Reading the interface between a minibinder and a Bacilli ATP-binding protein

The target, an ATP-binding protein from Bacilli (possibly one domain of it): MVEVLLMCGVSGAGKTTYSKQKEQEGYVRLAIDELIWENYGVYGVDYPSEKYAKVSSLSSVKLKELTVKAVQEGKNVVVDSSFWAKSHRDAYRELLAAYDVTIKVIYLKADYDTLRKRLAIRNKVQTANSAFPITEEILQRFFSGFEEPINENEVVIEQKNK

The starting design, an 83-residue minibinder: MSPAEFMEKLMSLWDRLSNGSEEDAEEALRIFLKLLDVDDEVLDSILEALDKDPEKIIKAFSDLLQEALFNMFDFMFDNDDDQ

The site on the target includes an aromatic patch at Tyr43 and Tyr52, a hydrophobic surface formed by Trp84, Ile134, Ile138, Leu139 and Phe142, and a polar stretch from Ser11 to Lys15. The binder presents mainly its fourth helix, with support from its first. No binding was measured here; every structure and outcome is a computed prediction. Each round makes one or more mutations in the working design, the best binder so far, and is compared with it.

What happens with M72F, in the binder's fourth helix? The variant ranks higher and becomes the working design. Like the methionine before it, Phe72 lies against the target's Tyr43 and Tyr52, although a backbone hydrogen bond to Tyr52 is lost. A flat, rigid ring probably suits these two aromatic neighbors better than a flexible chain does.

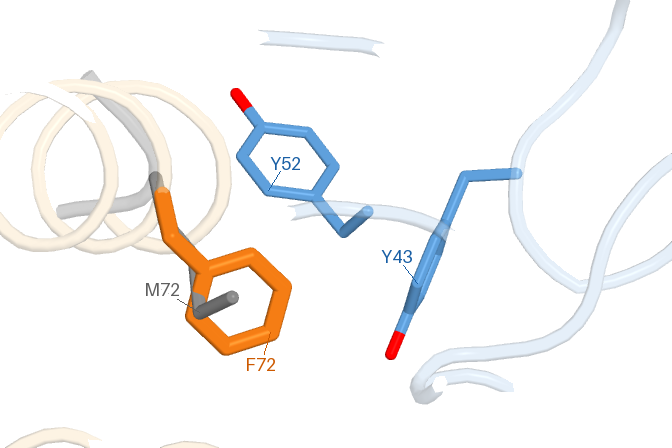
M72F beside the target's Tyr43 and Tyr52, with the old side chain in gray, the new one in orange and target residues in blue. Throughout, dashed lines are the polar contacts of just the one model drawn; the discussion ignores those that don't recur across predictions.

How does F72V fare at the same position? It ranks far worse, so Phe72 stays. The model can no longer place the binder with confidence, leaving no new contacts to read. Valine is hydrophobic, but it may be too short to reach the tyrosines that methionine and phenylalanine both touch, and it is less comfortable in a helix.

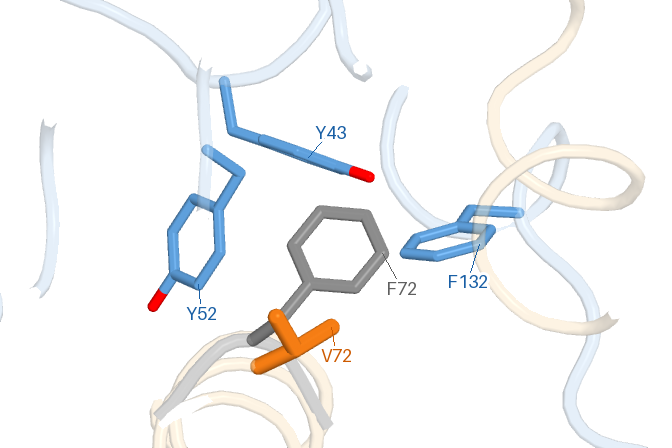
F72V with the target's Tyr43, Tyr52 and Phe132.

What comes of D63S/A68V/F77W/D80P, in the fourth helix and the tail beyond it? This design is predicted to bind far more tightly, and all four mutations carry forward. Ser63 hydrogen bonds to the target's Ser87, which the aspartate only grazed. Val68 settles against the target's Tyr52, Ala53 and Ser56, where alanine made little contact.

Trp77 keeps most of the phenylalanine's partners, including the target's Leu119 and Ile134, and adds Gly12, Arg122 and Leu139. Pro80 rests on the target's Arg122 and forms a backbone hydrogen bond with Ala131, whereas the aspartate had no lasting partner. Fuller packing plausibly explains the gain, but no single mutation can take the credit.

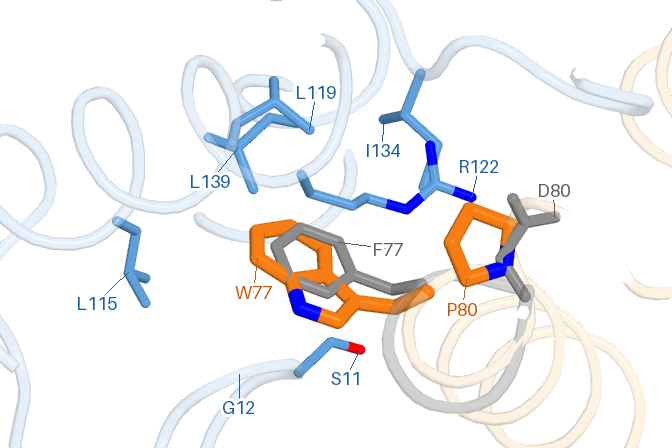
F77W and D80P with target residues including Leu119, Arg122, Ile134 and Leu139.

What does S21D do, in the loop after the first helix? The ranking holds about level, and the mutation is not kept. Neither serine nor aspartate has a steady contact with the target, so the added charge has no evident partner.

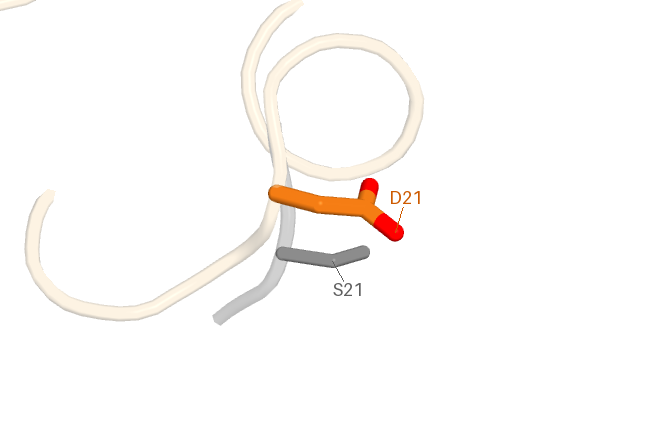
S21D, with no target residue near enough to draw.

How about L10F, in the first helix? It ranks lower and is dropped. Phe10 reaches the target's Ala53, where leucine had no regular contact, but the binder's Phe6 loses Ser49 and its Asn71 loses a backbone hydrogen bond to Tyr52. The ring may gain its contact by nudging other residues out of place.

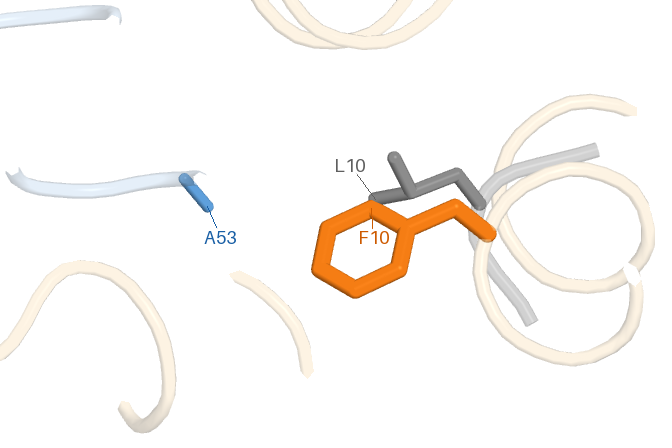
L10F beside the target's Ala53.

Where does A4E, near the start of that helix, leave the design? It ranks about the same, and Ala4 remains. Both side chains touch the target's Phe132, suggesting that this edge of the interface has room for a longer, charged residue without rewarding it.

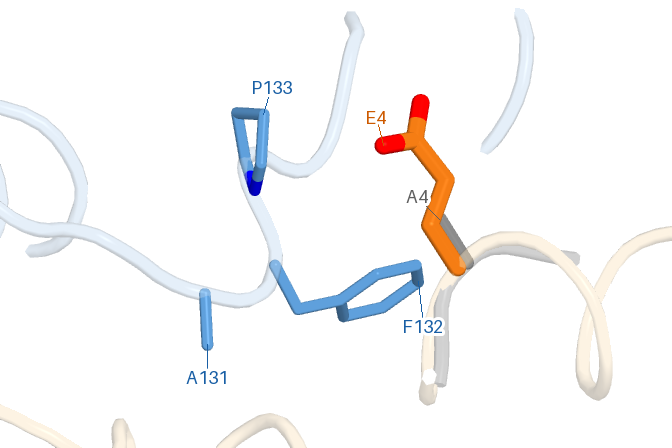
A4E with the target's Ala131, Phe132 and Pro133.

What follows from P3E/D37I/F73Y/W77R, spread along the binder? Predicted binding is far weaker, and the set is discarded. The pose shifts. Arg77 retains only the target's Ser11 from the tryptophan's broad set of partners. Tyr73 still meets the target's Trp84 and Phe142 but leaves Ile134, Ile138 and Leu139. Ile37 cannot make the aspartate's salt bridge to the target's Lys54, and Glu3 keeps Tyr43 but loses the proline's contact with Phe132.

A positive charge near the target's Arg118 and Arg122, and a hydroxyl on a hydrophobic surface, are both plausible costs, though this round cannot separate them from the other changes.

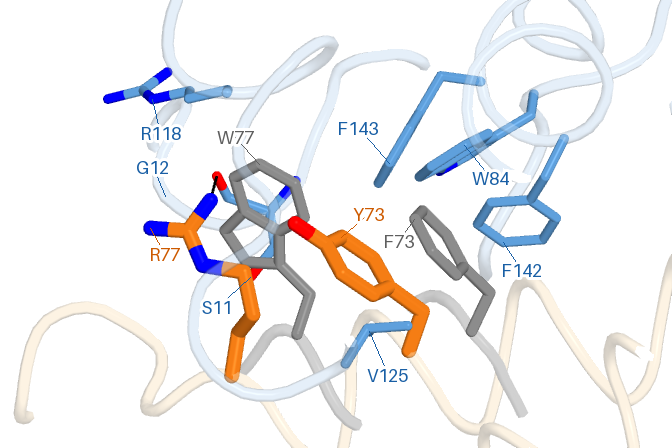
W77R and F73Y with target residues including Ser11, Trp84, Arg118 and Phe142.

And F32I/S63A/L69T/F70Y, in the second and fourth helices? The combination ranks worse, leaving the working design unchanged. Ile32 gives up the phenylalanine's faint contact with the target's Ala53. Ala63 loses the serine's hydrogen bond to the target's Ser87, while its backbone bonds to His88. Thr69 still touches the target's Phe142, and Tyr70 keeps Trp84 and Phe142 while adding a hydrogen bond to the Gly145 backbone. Threonine offers less hydrophobic surface than leucine, which may matter, but the contacts single out no cause.

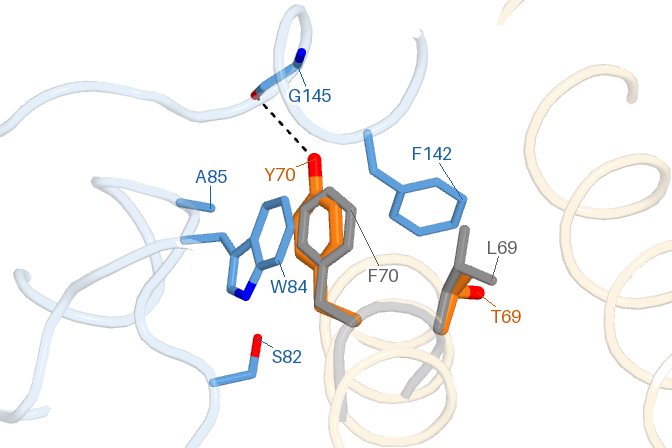
F70Y and L69T with target residues including Trp84, Phe142 and Gly145.

What is the effect of M76V, in the fourth helix? The rank hardly moves, so methionine stays. Val76 preserves the backbone hydrogen bond to the target's Arg122 and the contact with Phe132, and also touches Ile134. Unlike position 72, this position seems able to manage with a short hydrophobic side chain.

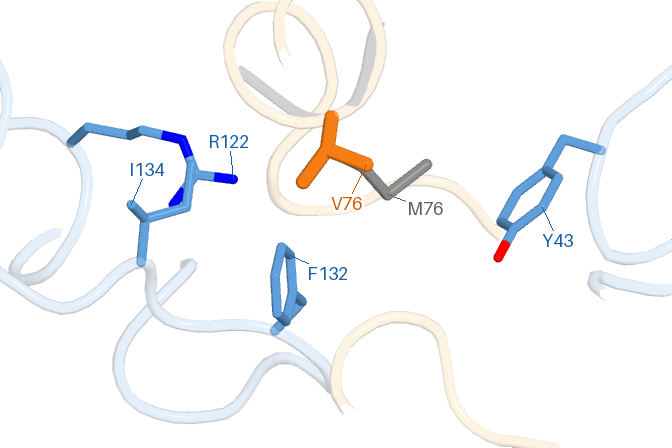
M76V with the target's Tyr43, Arg122, Phe132 and Ile134.

How does the design respond to D82V, in its tail? It is predicted to bind more tightly, and Val82 joins the working design. The aspartate only brushed the target's Tyr43, whereas valine sits against it, and a nonpolar group is likely the better partner for that ring. The first helix also adjusts: the binder's Pro3 and Ala4 meet the target's Pro133, and its Asp15 forms a salt bridge with Arg141, so part of the benefit may be indirect.

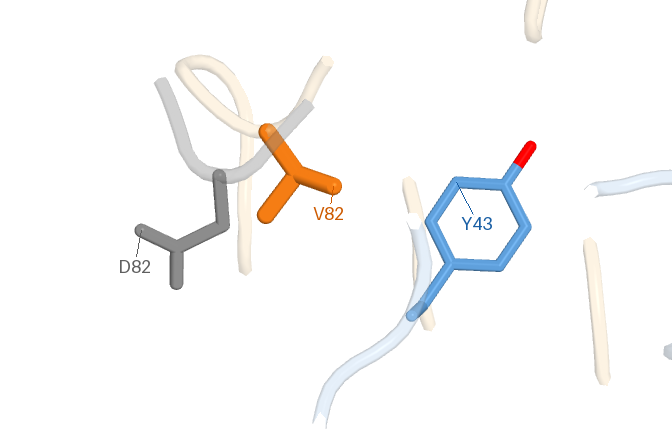
D82V beside the target's Tyr43.

What about I46T, in the third helix? It ranks much as before and is set aside. Neither residue holds a contact with the target, and the contacts that come and go elsewhere have no clear net effect.

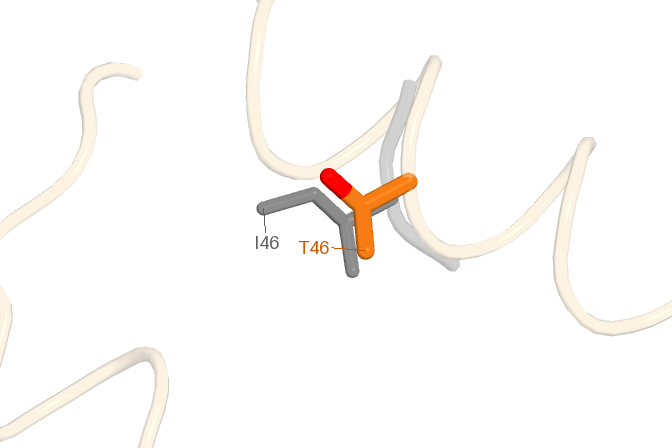
I46T, with no target residue within drawing range.

How does M11L, in the first helix, compare? Predicted binding is essentially unchanged, and Met11 is retained. Methionine lies against the target's Arg141 and Phe142, while leucine keeps Phe142 and trades Arg141 for Ile138. Either hydrophobic chain appears to cover this surface adequately.

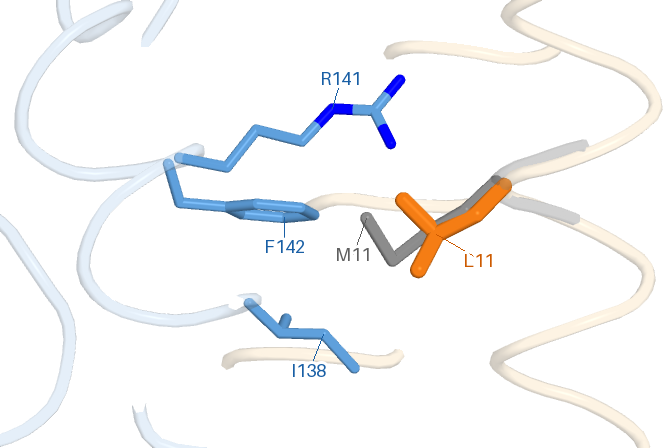
M11L with the target's Ile138, Arg141 and Phe142.

What happens when V68F is made in the fourth helix? The variant ranks far lower, and valine stays. Phe68 still touches the target's Ala53 and Ser56 but exchanges Tyr52 for Ser57, and the binder's Met1 loses its hold on Glu50. The space against this target helix probably fits a compact side chain and is crowded by a ring.

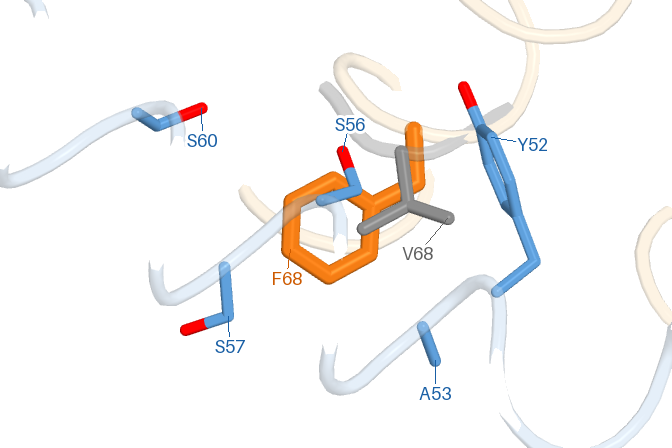
V68F with the target's Tyr52, Ala53, Ser56, Ser57 and Ser60.

Where does V42E, in the third helix, land? It ranks about level with the working design and is not adopted. Neither valine nor glutamate engages the target steadily, which probably explains why such a large change in chemistry matters so little.

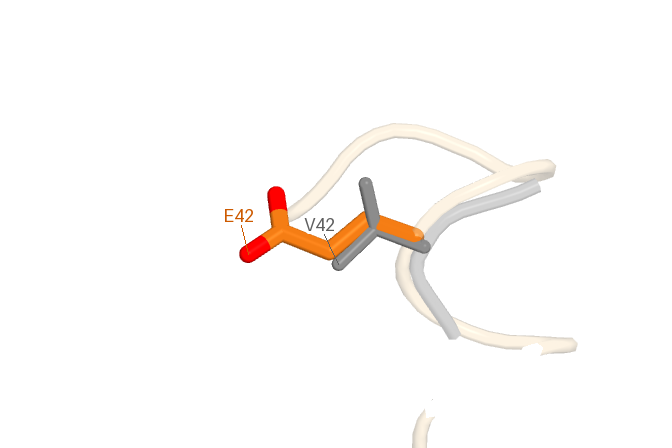
V42E, with no target residue close enough to show.

What does F6L bring to the first helix? There is no real change in rank, and Phe6 remains. Leucine meets the same target residues, Ser49 and Tyr52, so hydrophobic bulk seems sufficient here without an aromatic ring.

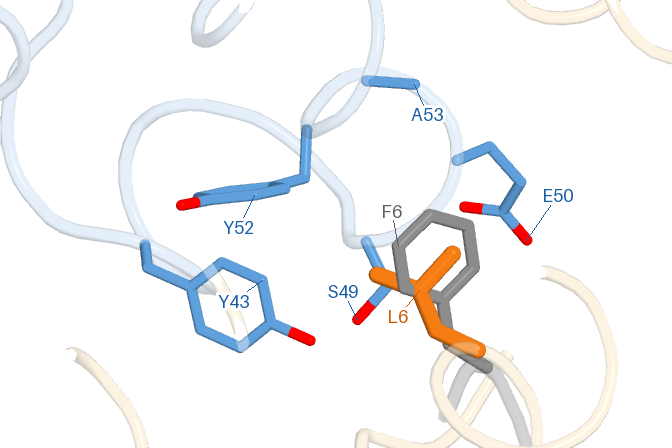
F6L with target residues including Ser49 and Tyr52.

How does M76V fare now that the binder carries Val82? Again it ranks about the same and is left out. Here methionine touches the target's Tyr43, Pro133 and Ile134, while valine touches Phe132 and makes a backbone hydrogen bond to Arg122. The two arrangements appear to be worth about as much.

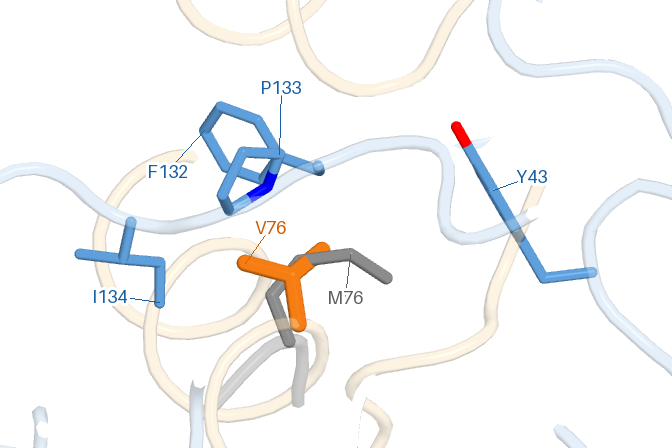
M76V with the target's Tyr43, Phe132, Pro133 and Ile134.

What results from F6Y/L36Y/E67R/L69N, across three helices? The design ranks far worse, and none of these mutations is kept. No reliable pose emerges, so only the old contacts can guide us: Phe6 lay on the target's Ser49 and Tyr52, Leu36 on Ala53, Glu67 on His88 and Leu69 on Phe142. Asparagine would be a poor partner for Phe142, and a tyrosine might crowd Ala53, but any of the four could contribute.

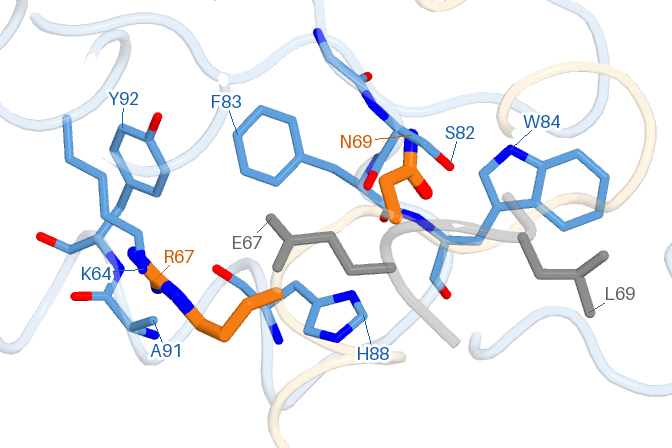
E67R and L69N laid onto the working design's pose, with target residues including Trp84 and His88.

And how does S63H, in the fourth helix, turn out? It ranks neither clearly higher nor lower, so Ser63 stays. In the working design the serine now hydrogen bonds to the target's His88, while histidine instead bonds to and leans on Ser87. One polar contact apparently substitutes for another.

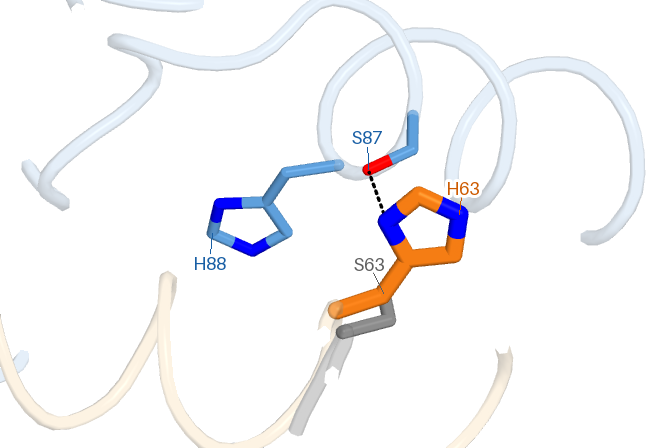
S63H with the target's Ser87 and His88.

The best design overall carries D63S/A68V/M72F/F77W/D80P/D82V. It ranks far better than the start, and its interface is predicted with confidence.

Its sequence: MSPAEFMEKLMSLWDRLSNGSEEDAEEALRIFLKLLDVDDEVLDSILEALDKDPEKIIKAFSSLLQEVLFNFFDFMWDNPDVQ

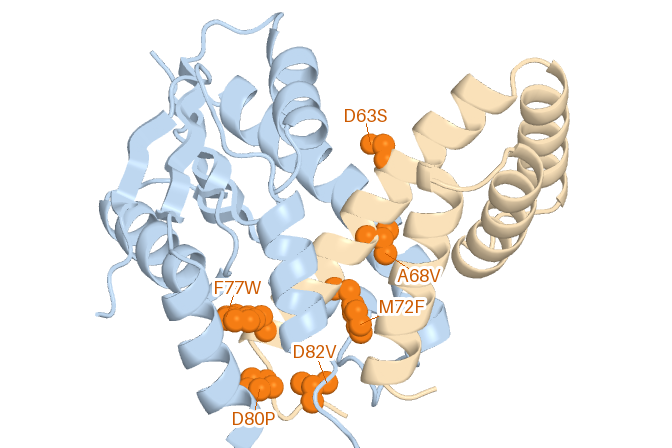
The final complex, with the target in pale blue, the binder in pale orange and the side chains that differ from the start as orange spheres.

For this target, the predictions favor a fourth helix rich in well-fitted hydrophobic side chains. Binder position 72 does best with phenylalanine against the target's Tyr43 and Tyr52, position 68 with a compact residue such as valine, and position 82 with valine in place of aspartate beside Tyr43. The best design also sets Leu69, Phe70 and Phe73 on the target's surface around Phe142, and Trp77 and Pro80 by Arg122, although the evidence for these comes only from combined mutations.

Polar residues complete the modelled interface. The binder's Asp15, Asp37 and Asp74 pair with the target's Arg141, Lys54 and Lys15, respectively, and its Asn71 hydrogen bonds to Ser56, Ser81 and Ser82, though none is tested alone. Position 63 accepts serine or histidine, positions 6, 11 and 76 tolerate the hydrophobic alternatives tried, and the changes at 4, 21, 42 and 46 matter little.

The predictions argue against shrinking position 72 to valine, against phenylalanine at 68 or 10 and, more tentatively, against polar or charged replacements at 69, 73 and 77. They favor matching each side chain to the size and chemistry of the space it faces.